Student: The target is the HTH-type transcriptional activator CmpR from Negativicutes.

Target sequence: MDLKNVNAFIHVAETNSFTRAAERLEYAQSTITAQIQTLEAELGAELFIRRGKRISLSVAGQMFLPYAYQFQALHQDVHAQFSRDTELSGEYRIGILESISIASYMDRFAQFMREYPKVNLMVTIDTTLHLLQRLRNGELSMVWLIDRPVNAADIRVVHESSVPIVFFCAPSHPFATSSPVPIEQLSEVPWILAEKGTNYRWQLEQDLAARHQYIRARIEIGSTSNIIDFVAKNLGVSLLPSYTLKQAIDAGRIVPFQIKGYDMHMQSQFLVFRKRWIPEAIAKLMSYF

Starting minibinder: MAKSWTEEFEAFLEEFQKKLREAKKKNGGKFNYERFEEALEALEEFLKKFMKIFRRFFKSVKR

Predicted structure:
């Protein structure tokens, strides 16, 4: 068995294409096909299903994929530990929420990358649900979430801290001077919101629904900076994690407001799949935050 | 999935990582081709063992 065949499997699984996997690895397509066939023969099962022009993982492929990622990570660590010139190297896959894509956090990623120039990070931005699925299937070595506490037997929280979710409006909006605002008034104003399913939006909607209150997005948009810009133009109110708002508050573009008898906090959490080996590069990366 | 093959995989991960750290300390941070080849061989032998276990499990589920 050759670890090259495991690597070929990962690339076909990620691209859903033998052709694109071959391009990534700079191999002929016939080489990738042979590598996959060799692996399938050793496992006694087909790892992919063809449905028309589409390629997807079989049940066996889905079961094998988490272990394929673990073998790839171990192989990279062997090279890193015995390299003459480098301490850390290789490709690592992590997931984050969009709201984590702020300048101050990106500066810390940049600091890490400068100190470890042979490390490559593949960063996926996705929803909590999808990030946890990719963590469980072995695709991601770590996810960074800002959400309610994750309590699952198969997930380990490596680091966690509390993050306020802050309501905010334009300086000219009535809520800027009438804080704390009665919770009943939240359904009487237009809202600028992230996509449905975003954790703090979902939490607010659930808390209001328990009171038979409902809000409706006047604008629904997935960019934290665009939400802030639309609120600053007084098109509606919103809520976002506190760390996304500092510059706009300091510049006087938006004003935070409080809700009478209602607070929202989420947990900033670095999560790994329990009992899975954490690559040294990932452990080091987490130490920068 | 049998608890035993999962436990066997996890035990290998722990032992393999321990050996890797000890080999690096003994090597003094310099490249040691013999230790590198030993580590690669151990990883490939474990992959072969895992593939056989996985194959048996998948055949039994298919029935």
């Amino acid at each position: 068995m050759d670890l090259k065949n495991v690597n070929a499997f990962i690339h076909v699984a990620e691209t859903n294409s033998f052709t694109r996997a071959a391009e990534r690895l700079e191999y002929a397509q016939s080489t990738i096909t042979a590598q996959i066939q060799t692996l399938e023969a050793e496992l006694g099962a087909e790892l992919f299903i063809r449905r028309g022009k589409r390629i997807s993982l079989s049940v066996a492929g889905q079961m094998f994929l988490p272990y394929a990622y673990q073998f790839q990570a171990l192989h990279q660590d062997v090279h890193a530990q015995f390299s003459r010139d480098t301490e850390l190297s290789g490709e690592y896959r992590i997931g984050i929420l969009e709201s984590i894509s702020i300048a101050s956090y990106m500066d810390r990623f940049a600091q890490f990358m400068r100190e470890y120039p042979k490390v490559n990070l593949m960063v996926t931005i996705d929803t909590t649900l999808h990030l946890l699925q990719r963590l469980r299937n072995g695709e991601l070595s770590m996810v960074w979430l800002i959400d309610r506490p994750v309590n699952a037997a198969d997930i380990r929280v490596v680091h966690e801290s509390s993050v306020p979710i802050v309501f905010f409006c334009a300086p000219s909006h009535p809520f800027a001077t009438s804080s704390p605002v009665p919770i009943e008034q939240l359904s009487e104003v237009p809202w600028i919101l992230a996509e449905k399913g975003t954790n703090y939006r979902w939490q607010l909607e659930q808390d209001l629904a328990a009171r038979h209150q409902y809000i409706r997005a006047r604008i629904e948009i997935g960019s934290t900076s665009n939400i802030i810009d639309f609120v600053a133009k007084n098109l509606g109110v919103s809520l976002l994690p506190s760390y996304t708002l500092k510059q706009a508050i300091d510049a006087g573009r938006i004003v935070p407001f409080q809700i009478k008898g209602y607070d929202m906090h989420m947990q900033s959490q670095f999560l790994v799949f329990r009992k899975r080996w954490i690559p040294e590069a990932i452990a080091k990366l987490m130490s920068y935050f | 999935m049998a608890k035993s093959w999962t436990e066997e995989f996890e035990a290998f991960l722990e032992e393999f990582q321990k050996k890797l750290r000890e080999a690096k300390k003994k090597n003094g941070g310099k490249f040691n081709y013999e230790r590198f080849e030993e580590a690669l061989e151990a990883l490939e032998e474990f992959l072969k063992k895992f593939m056989k276990i996985f194959r048996r499990f998948f055949k039994s589920v298919k029935r």

All structures and binding effects here are computed, and only experiments could confirm them.

What happens with F16H and F31L in the binder?

Tutor: Predicted affinity falls. In the starting design, Phe16 lies against the target's Leu74 and Val78, and Phe31, in the loop between the binder's helices, meets target Phe82, Ser83 and Arg84. Histidine is more polar and leucine is smaller, so either could weaken this cover. The variant cannot be placed reliably, leaving its contacts unknown. The starting design remains the current lead.

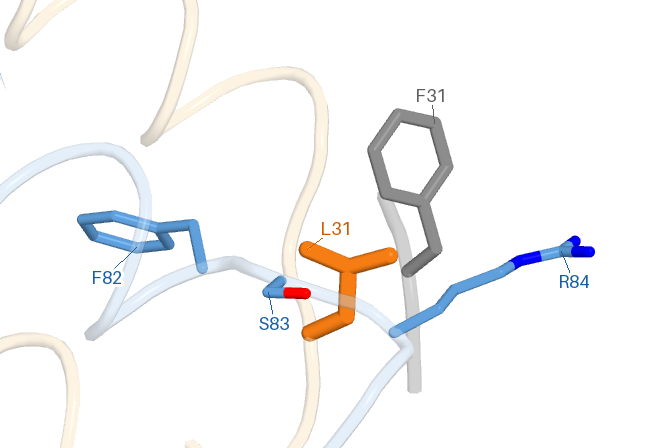
F31L beside target Phe82, Ser83 and Arg84, with the old side chain gray, the new one orange and target residues blue. Dashes in these pictures mark polar contacts in a single prediction; the discussion ignores those that don't recur across predictions.

Student: What about F54I with F58R?

Tutor: Predicted affinity falls sharply, and the binding position becomes uncertain. Both phenylalanines sit on the binder's second helix, together covering target Leu43, Ala45, Ala60, Met63 and Phe64. Isoleucine has less reach, and arginine brings charge to a nonpolar patch, though their effects cannot be separated.

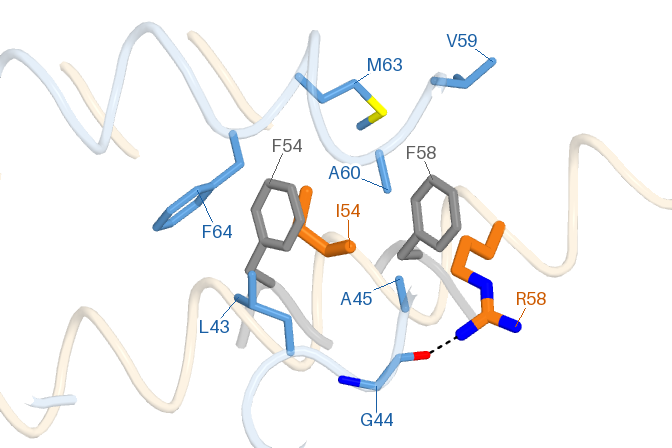
F54I and F58R with target Leu43, Ala45, Ala60, Met63 and Phe64.

Student: How do E10W, L47R and R55W fare together?

Tutor: They lower predicted affinity and leave no dependable pose. In the current lead, Glu10 touches target Lys275, Leu47 nestles among target Met1, Leu3, Val6 and Phe71, and Arg55 hydrogen-bonds to the backbone of target Ala41 and Glu42. Burying a charge at 47 could be costly, as could giving up the arginine's bonds at 55.

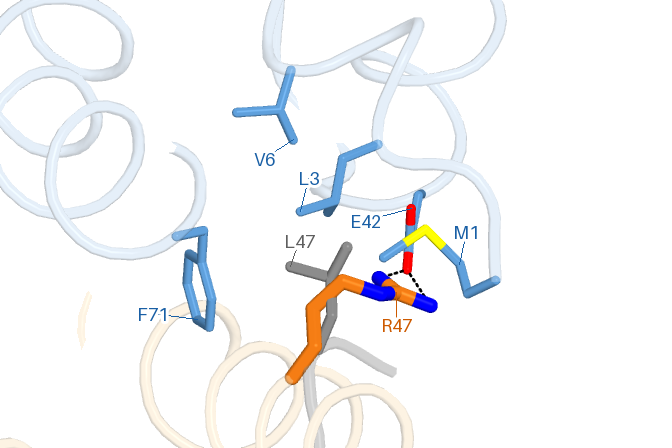
L47R among target Met1, Leu3, Val6, Glu42 and Phe71.

Student: And W5F, L20P and F54Y?

Tutor: There is a large fall in predicted affinity, with no trustworthy model of the complex. Originally, Trp5 rests against target Tyr67, and Leu20 against target Val78, Gln81 and Phe82. Proline lacks a backbone amide hydrogen and may disrupt the binder's first helix, while tyrosine at 54 adds a hydroxyl in greasy surroundings. No single replacement can be blamed.

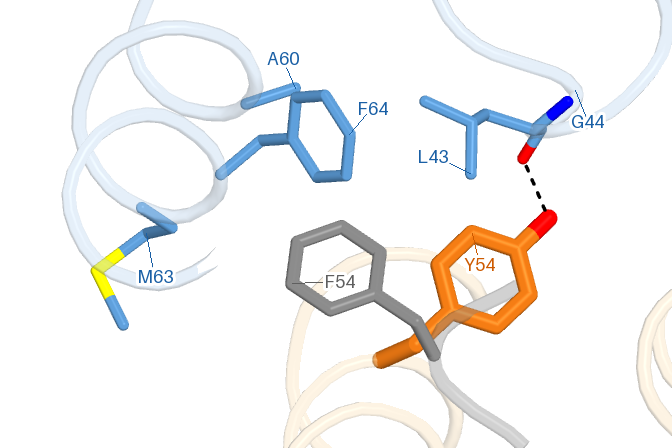
F54Y near target Leu43, Ala60, Met63 and Phe64.

Student: What do L40F and F50L do?

Tutor: Predicted affinity falls steeply. Binder Leu40 touches target Val78, while Phe50 sits among the rings of target Phe64, Tyr67 and Phe71. The variant's placement is unresolved, but crowding at 40 or lost aromatic contact at 50 would be plausible. Staying hydrophobic is evidently not enough.

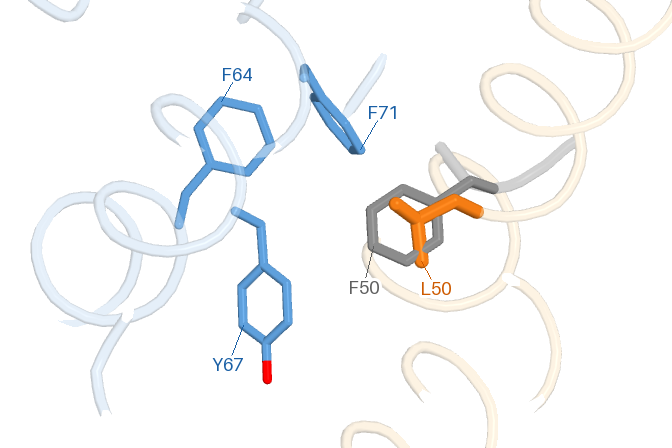
F50L beside target Phe64, Tyr67 and Phe71.

Student: How about K24M and R35I?

Tutor: This pair lowers predicted affinity. Met24 touches target Gln81 as the lysine did, and Ile35 touches target Phe82 as the arginine did. Binder Leu13 even gains contact with target Arg276, so the contacts don't explain the decline. The starting design is still the current lead.

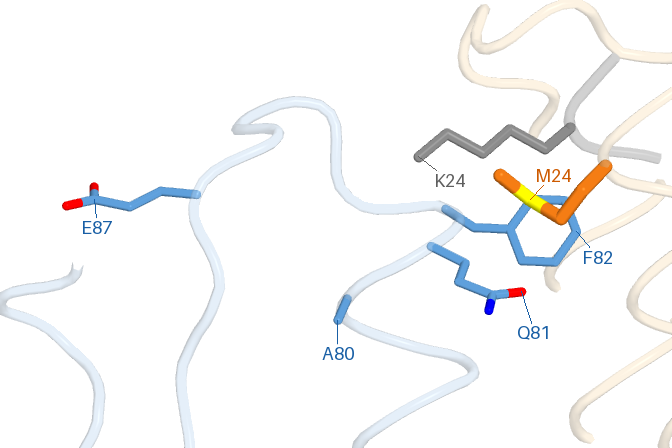
K24M near target Ala80, Gln81, Phe82 and Glu87.

Student: What does F9T do alone?

Tutor: Predicted affinity falls. Phe9, on the binder's first helix, spans target Tyr67, Gln70 and Phe71. Threonine is short, polar and less suited to helices, and it probably cannot fill the ring's space, although the variant's pose is too uncertain to confirm that.

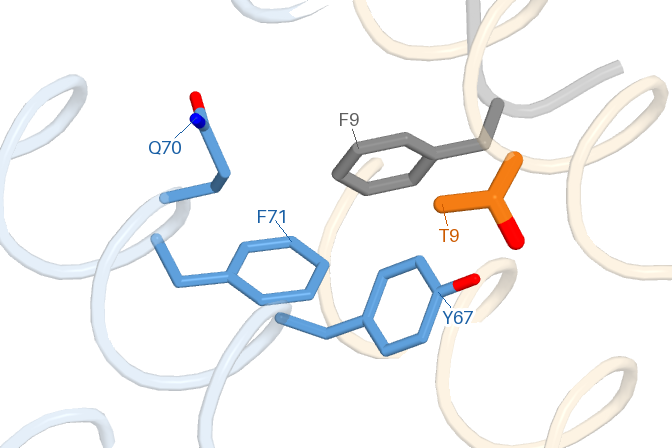
F9T with target Tyr67, Gln70 and Phe71, the variant overlaid on the earlier design's pose.

Student: And N32T?

Tutor: Predicted affinity rises sharply, and this variant becomes the current lead. In the binder's loop, Asn32 only grazes target Phe82, and Thr32 has no lasting target contact. Elsewhere, binder Lys24 and Ala39 gain target Phe82 and Phe36 gains target Ser83, while Ala39 loses target Val78 and Arg55 loses target Gly44. The threonine may act indirectly by adjusting the loop, but these shifts hardly explain so large a change.

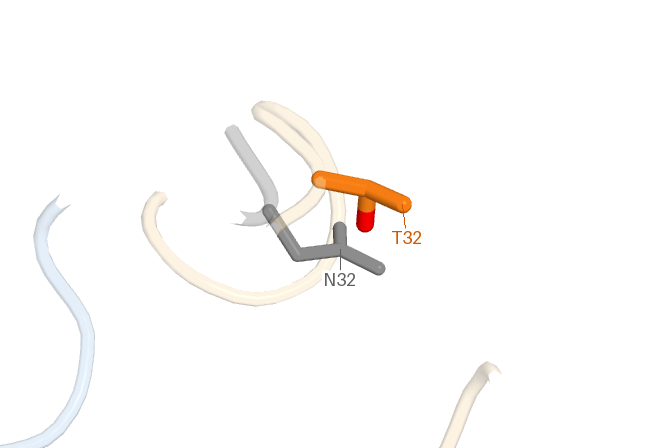
N32T, with no target residue close enough to be drawn.

Student: What comes of W5L and F36Y?

Tutor: Predicted affinity rises, and both replacements are carried forward. Leu5 keeps target Tyr67 but gives up the tryptophan's contact with target Met63, while neighboring binder Thr6 gains hydrogen bonds to that tyrosine. At 36, phenylalanine simply lay against target His79, whereas tyrosine hydrogen-bonds to it and still touches target Phe82 and Ser83. The added hydroxyl has a polar partner, which may help, but the credit belongs to the pair.

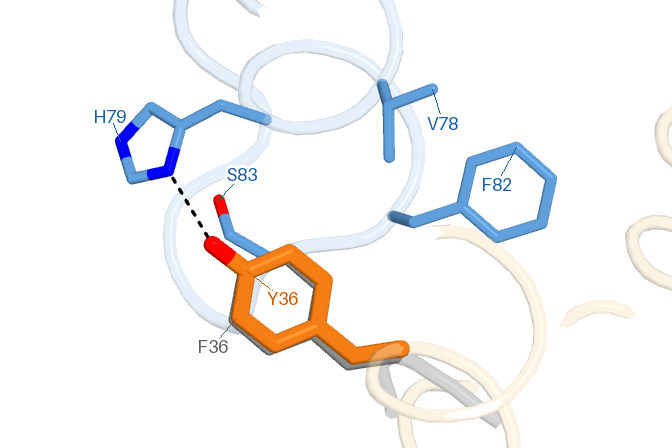
F36Y with target Val78, His79, Phe82 and Ser83.

Student: What about K24W, R35A and K48R?

Tutor: Together they raise predicted affinity, giving a new current lead. Trp24 loses the lysine's hydrogen bond to target Gln81 but keeps target Phe82, offering it a broad aromatic face. Ala35 also stays against that ring, and Arg48 merely brushes target Asp2, as the lysine did. Binder Tyr36 and Ala39 regain target Val78, and Glu44 gains a hydrogen bond to the backbone of target Met1, though Glu10 loses a salt bridge to target Arg274. A better fit around target Phe82 is possible, but no replacement is isolated.

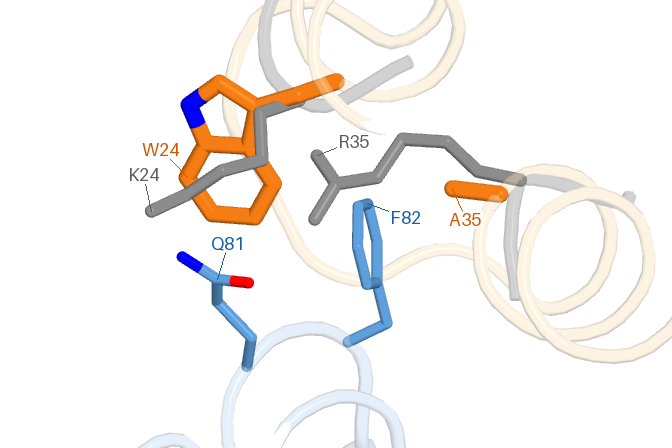
K24W and R35A beside target Gln81 and Phe82.

Student: How do A2P, M51I and F58I turn out?

Tutor: Predicted affinity falls, so the current lead stands. Binder position 2 stays clear of the target with either residue. Ile51 keeps target Glu42 and Leu43 but loses the methionine's contact with target Asp2. Ile58 keeps target Ala60 and Met63 but misses Ala45 and Val59, which the phenylalanine reached. Binder Glu44 also loses its hydrogen bonds to the backbone of the target's first three residues. The shorter, branched side chains seem to cover too little.

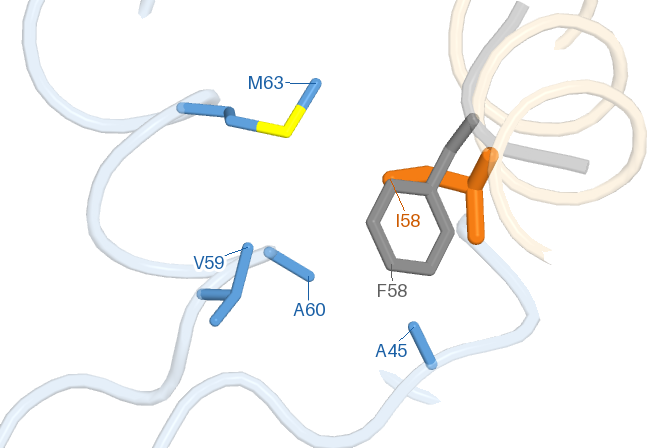
F58I with target Ala45, Val59, Ala60 and Met63.

Student: What does F31K do?

Tutor: It lowers predicted affinity and is not kept. Lys31 retains the phenylalanine's contacts with target Phe82, Ser83 and Arg84, adds Gln81, and forms hydrogen bonds with target Arg84 and the backbone of Ala80. A longer list of contacts can therefore mislead. Perhaps the ring fits better, or a positive charge is unwelcome near the target's arginine.

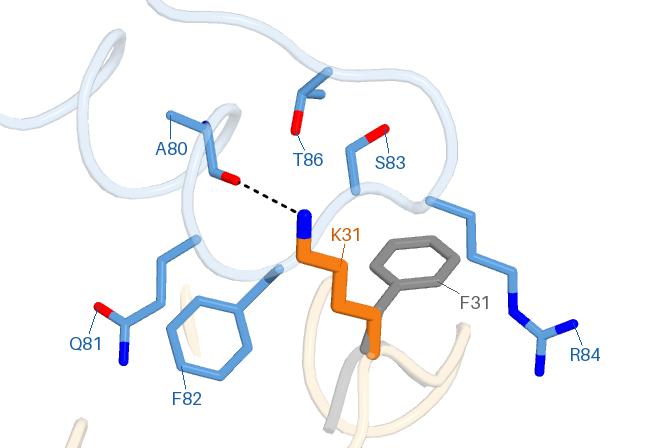
F31K near target Ala80, Gln81, Phe82, Ser83 and Arg84.

Student: And T6R?

Tutor: Predicted affinity is about the same, and the current lead keeps Thr6, which hydrogen-bonds to target Tyr67. Arg6 bonds to that tyrosine through its backbone and also reaches the backbone of target Arg136. The extra bond may only offset the cost of pinning down a flexible side chain.

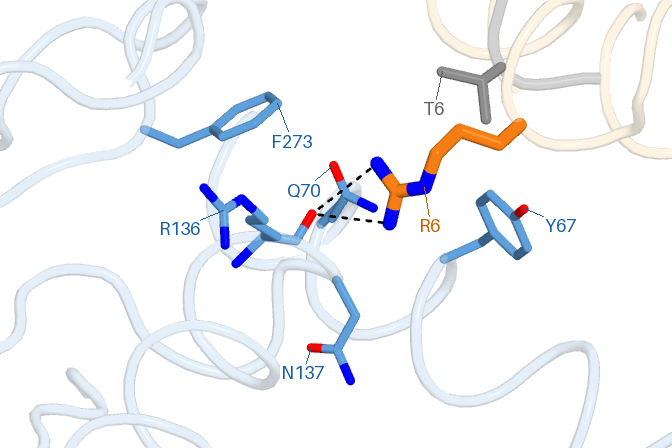
T6R with target Tyr67, Gln70, Arg136, Asn137 and Phe273.

Student: What happens with L20N and F46L?

Tutor: The variant falls below the current lead in predicted affinity. Asn20 still touches target Phe82, but presents a polar amide where leucine offered hydrocarbon. Leu46 keeps target Phe71 and loses the phenylalanine's contact with Leu74. Binder Phe16 picks up target Leu74 and Val78, apparently without compensating. Either replacement could be responsible.

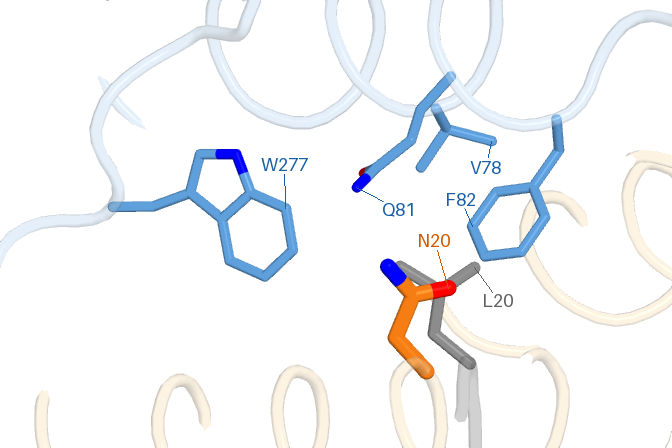
L20N near target Val78, Gln81, Phe82 and Trp277.

Student: How about T6F with F31W?

Tutor: Predicted affinity holds roughly level, and neither is carried forward. Phe6 bonds to target Tyr67 through its backbone and adds contact with target Phe273. Trp31 keeps only target Phe82 of the phenylalanine's three partners, and binder Trp24 loses its contact with that ring. Gains and losses may cancel, or both positions may tolerate these rings.

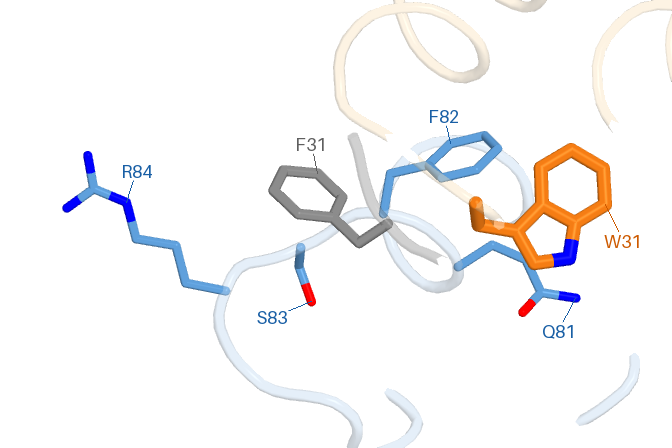
F31W beside target Gln81, Phe82, Ser83 and Arg84.

Student: Which design comes out best overall?

Tutor: The one carrying W5L, K24W, N32T, R35A, F36Y and K48R. Its predicted affinity is far above that of the start, and its interface is modelled with confidence.

Final sequence: MAKSLTEEFEAFLEEFQKKLREAWKKNGGKFTYEAYEEALEALEEFLRKFMKIFRRFFKSVKR

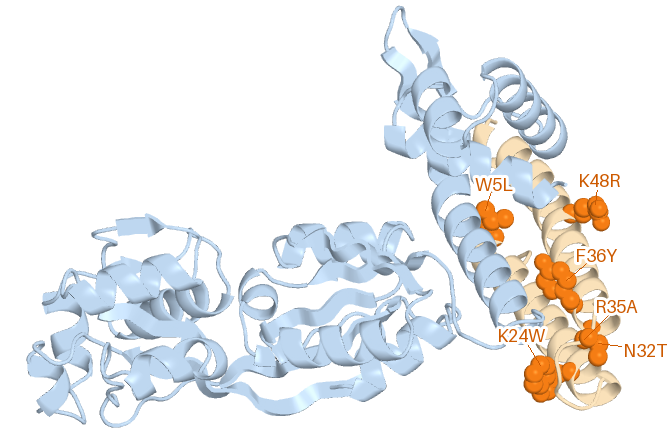
The whole final complex, with the target pale blue, the binder pale orange and side chains that differ from the start as orange spheres.

Student: So what does this target want from a binder?

Tutor: The predictions favor a long, well-fitted hydrophobic face. Binder Phe9, Phe46 and Phe50 gather around target Phe71, with Leu43 and Leu47 alongside, while Met51, Phe54 and Phe58 cover the patch around target Leu43 and Met63. At the other end, binder Leu20, Trp24, Phe31 and the small Ala35 surround target Phe82, and Thr32 is favored in the loop despite making no steady contact.

Polar groups suit places where they have partners: binder Tyr36 with target His79, Glu44 with the target's N-terminal backbone, and Arg55 with the backbone of target Ala41 and Glu42. Binder position 6 appears tolerant.

The predictions argue against shrinking the interface rings, putting charged or polar groups against nonpolar patches, and placing proline within a helix. The single replacements show this most directly for the rings at binder positions 9 and 31. Most other preferences are inferred from combined replacements and are less certain.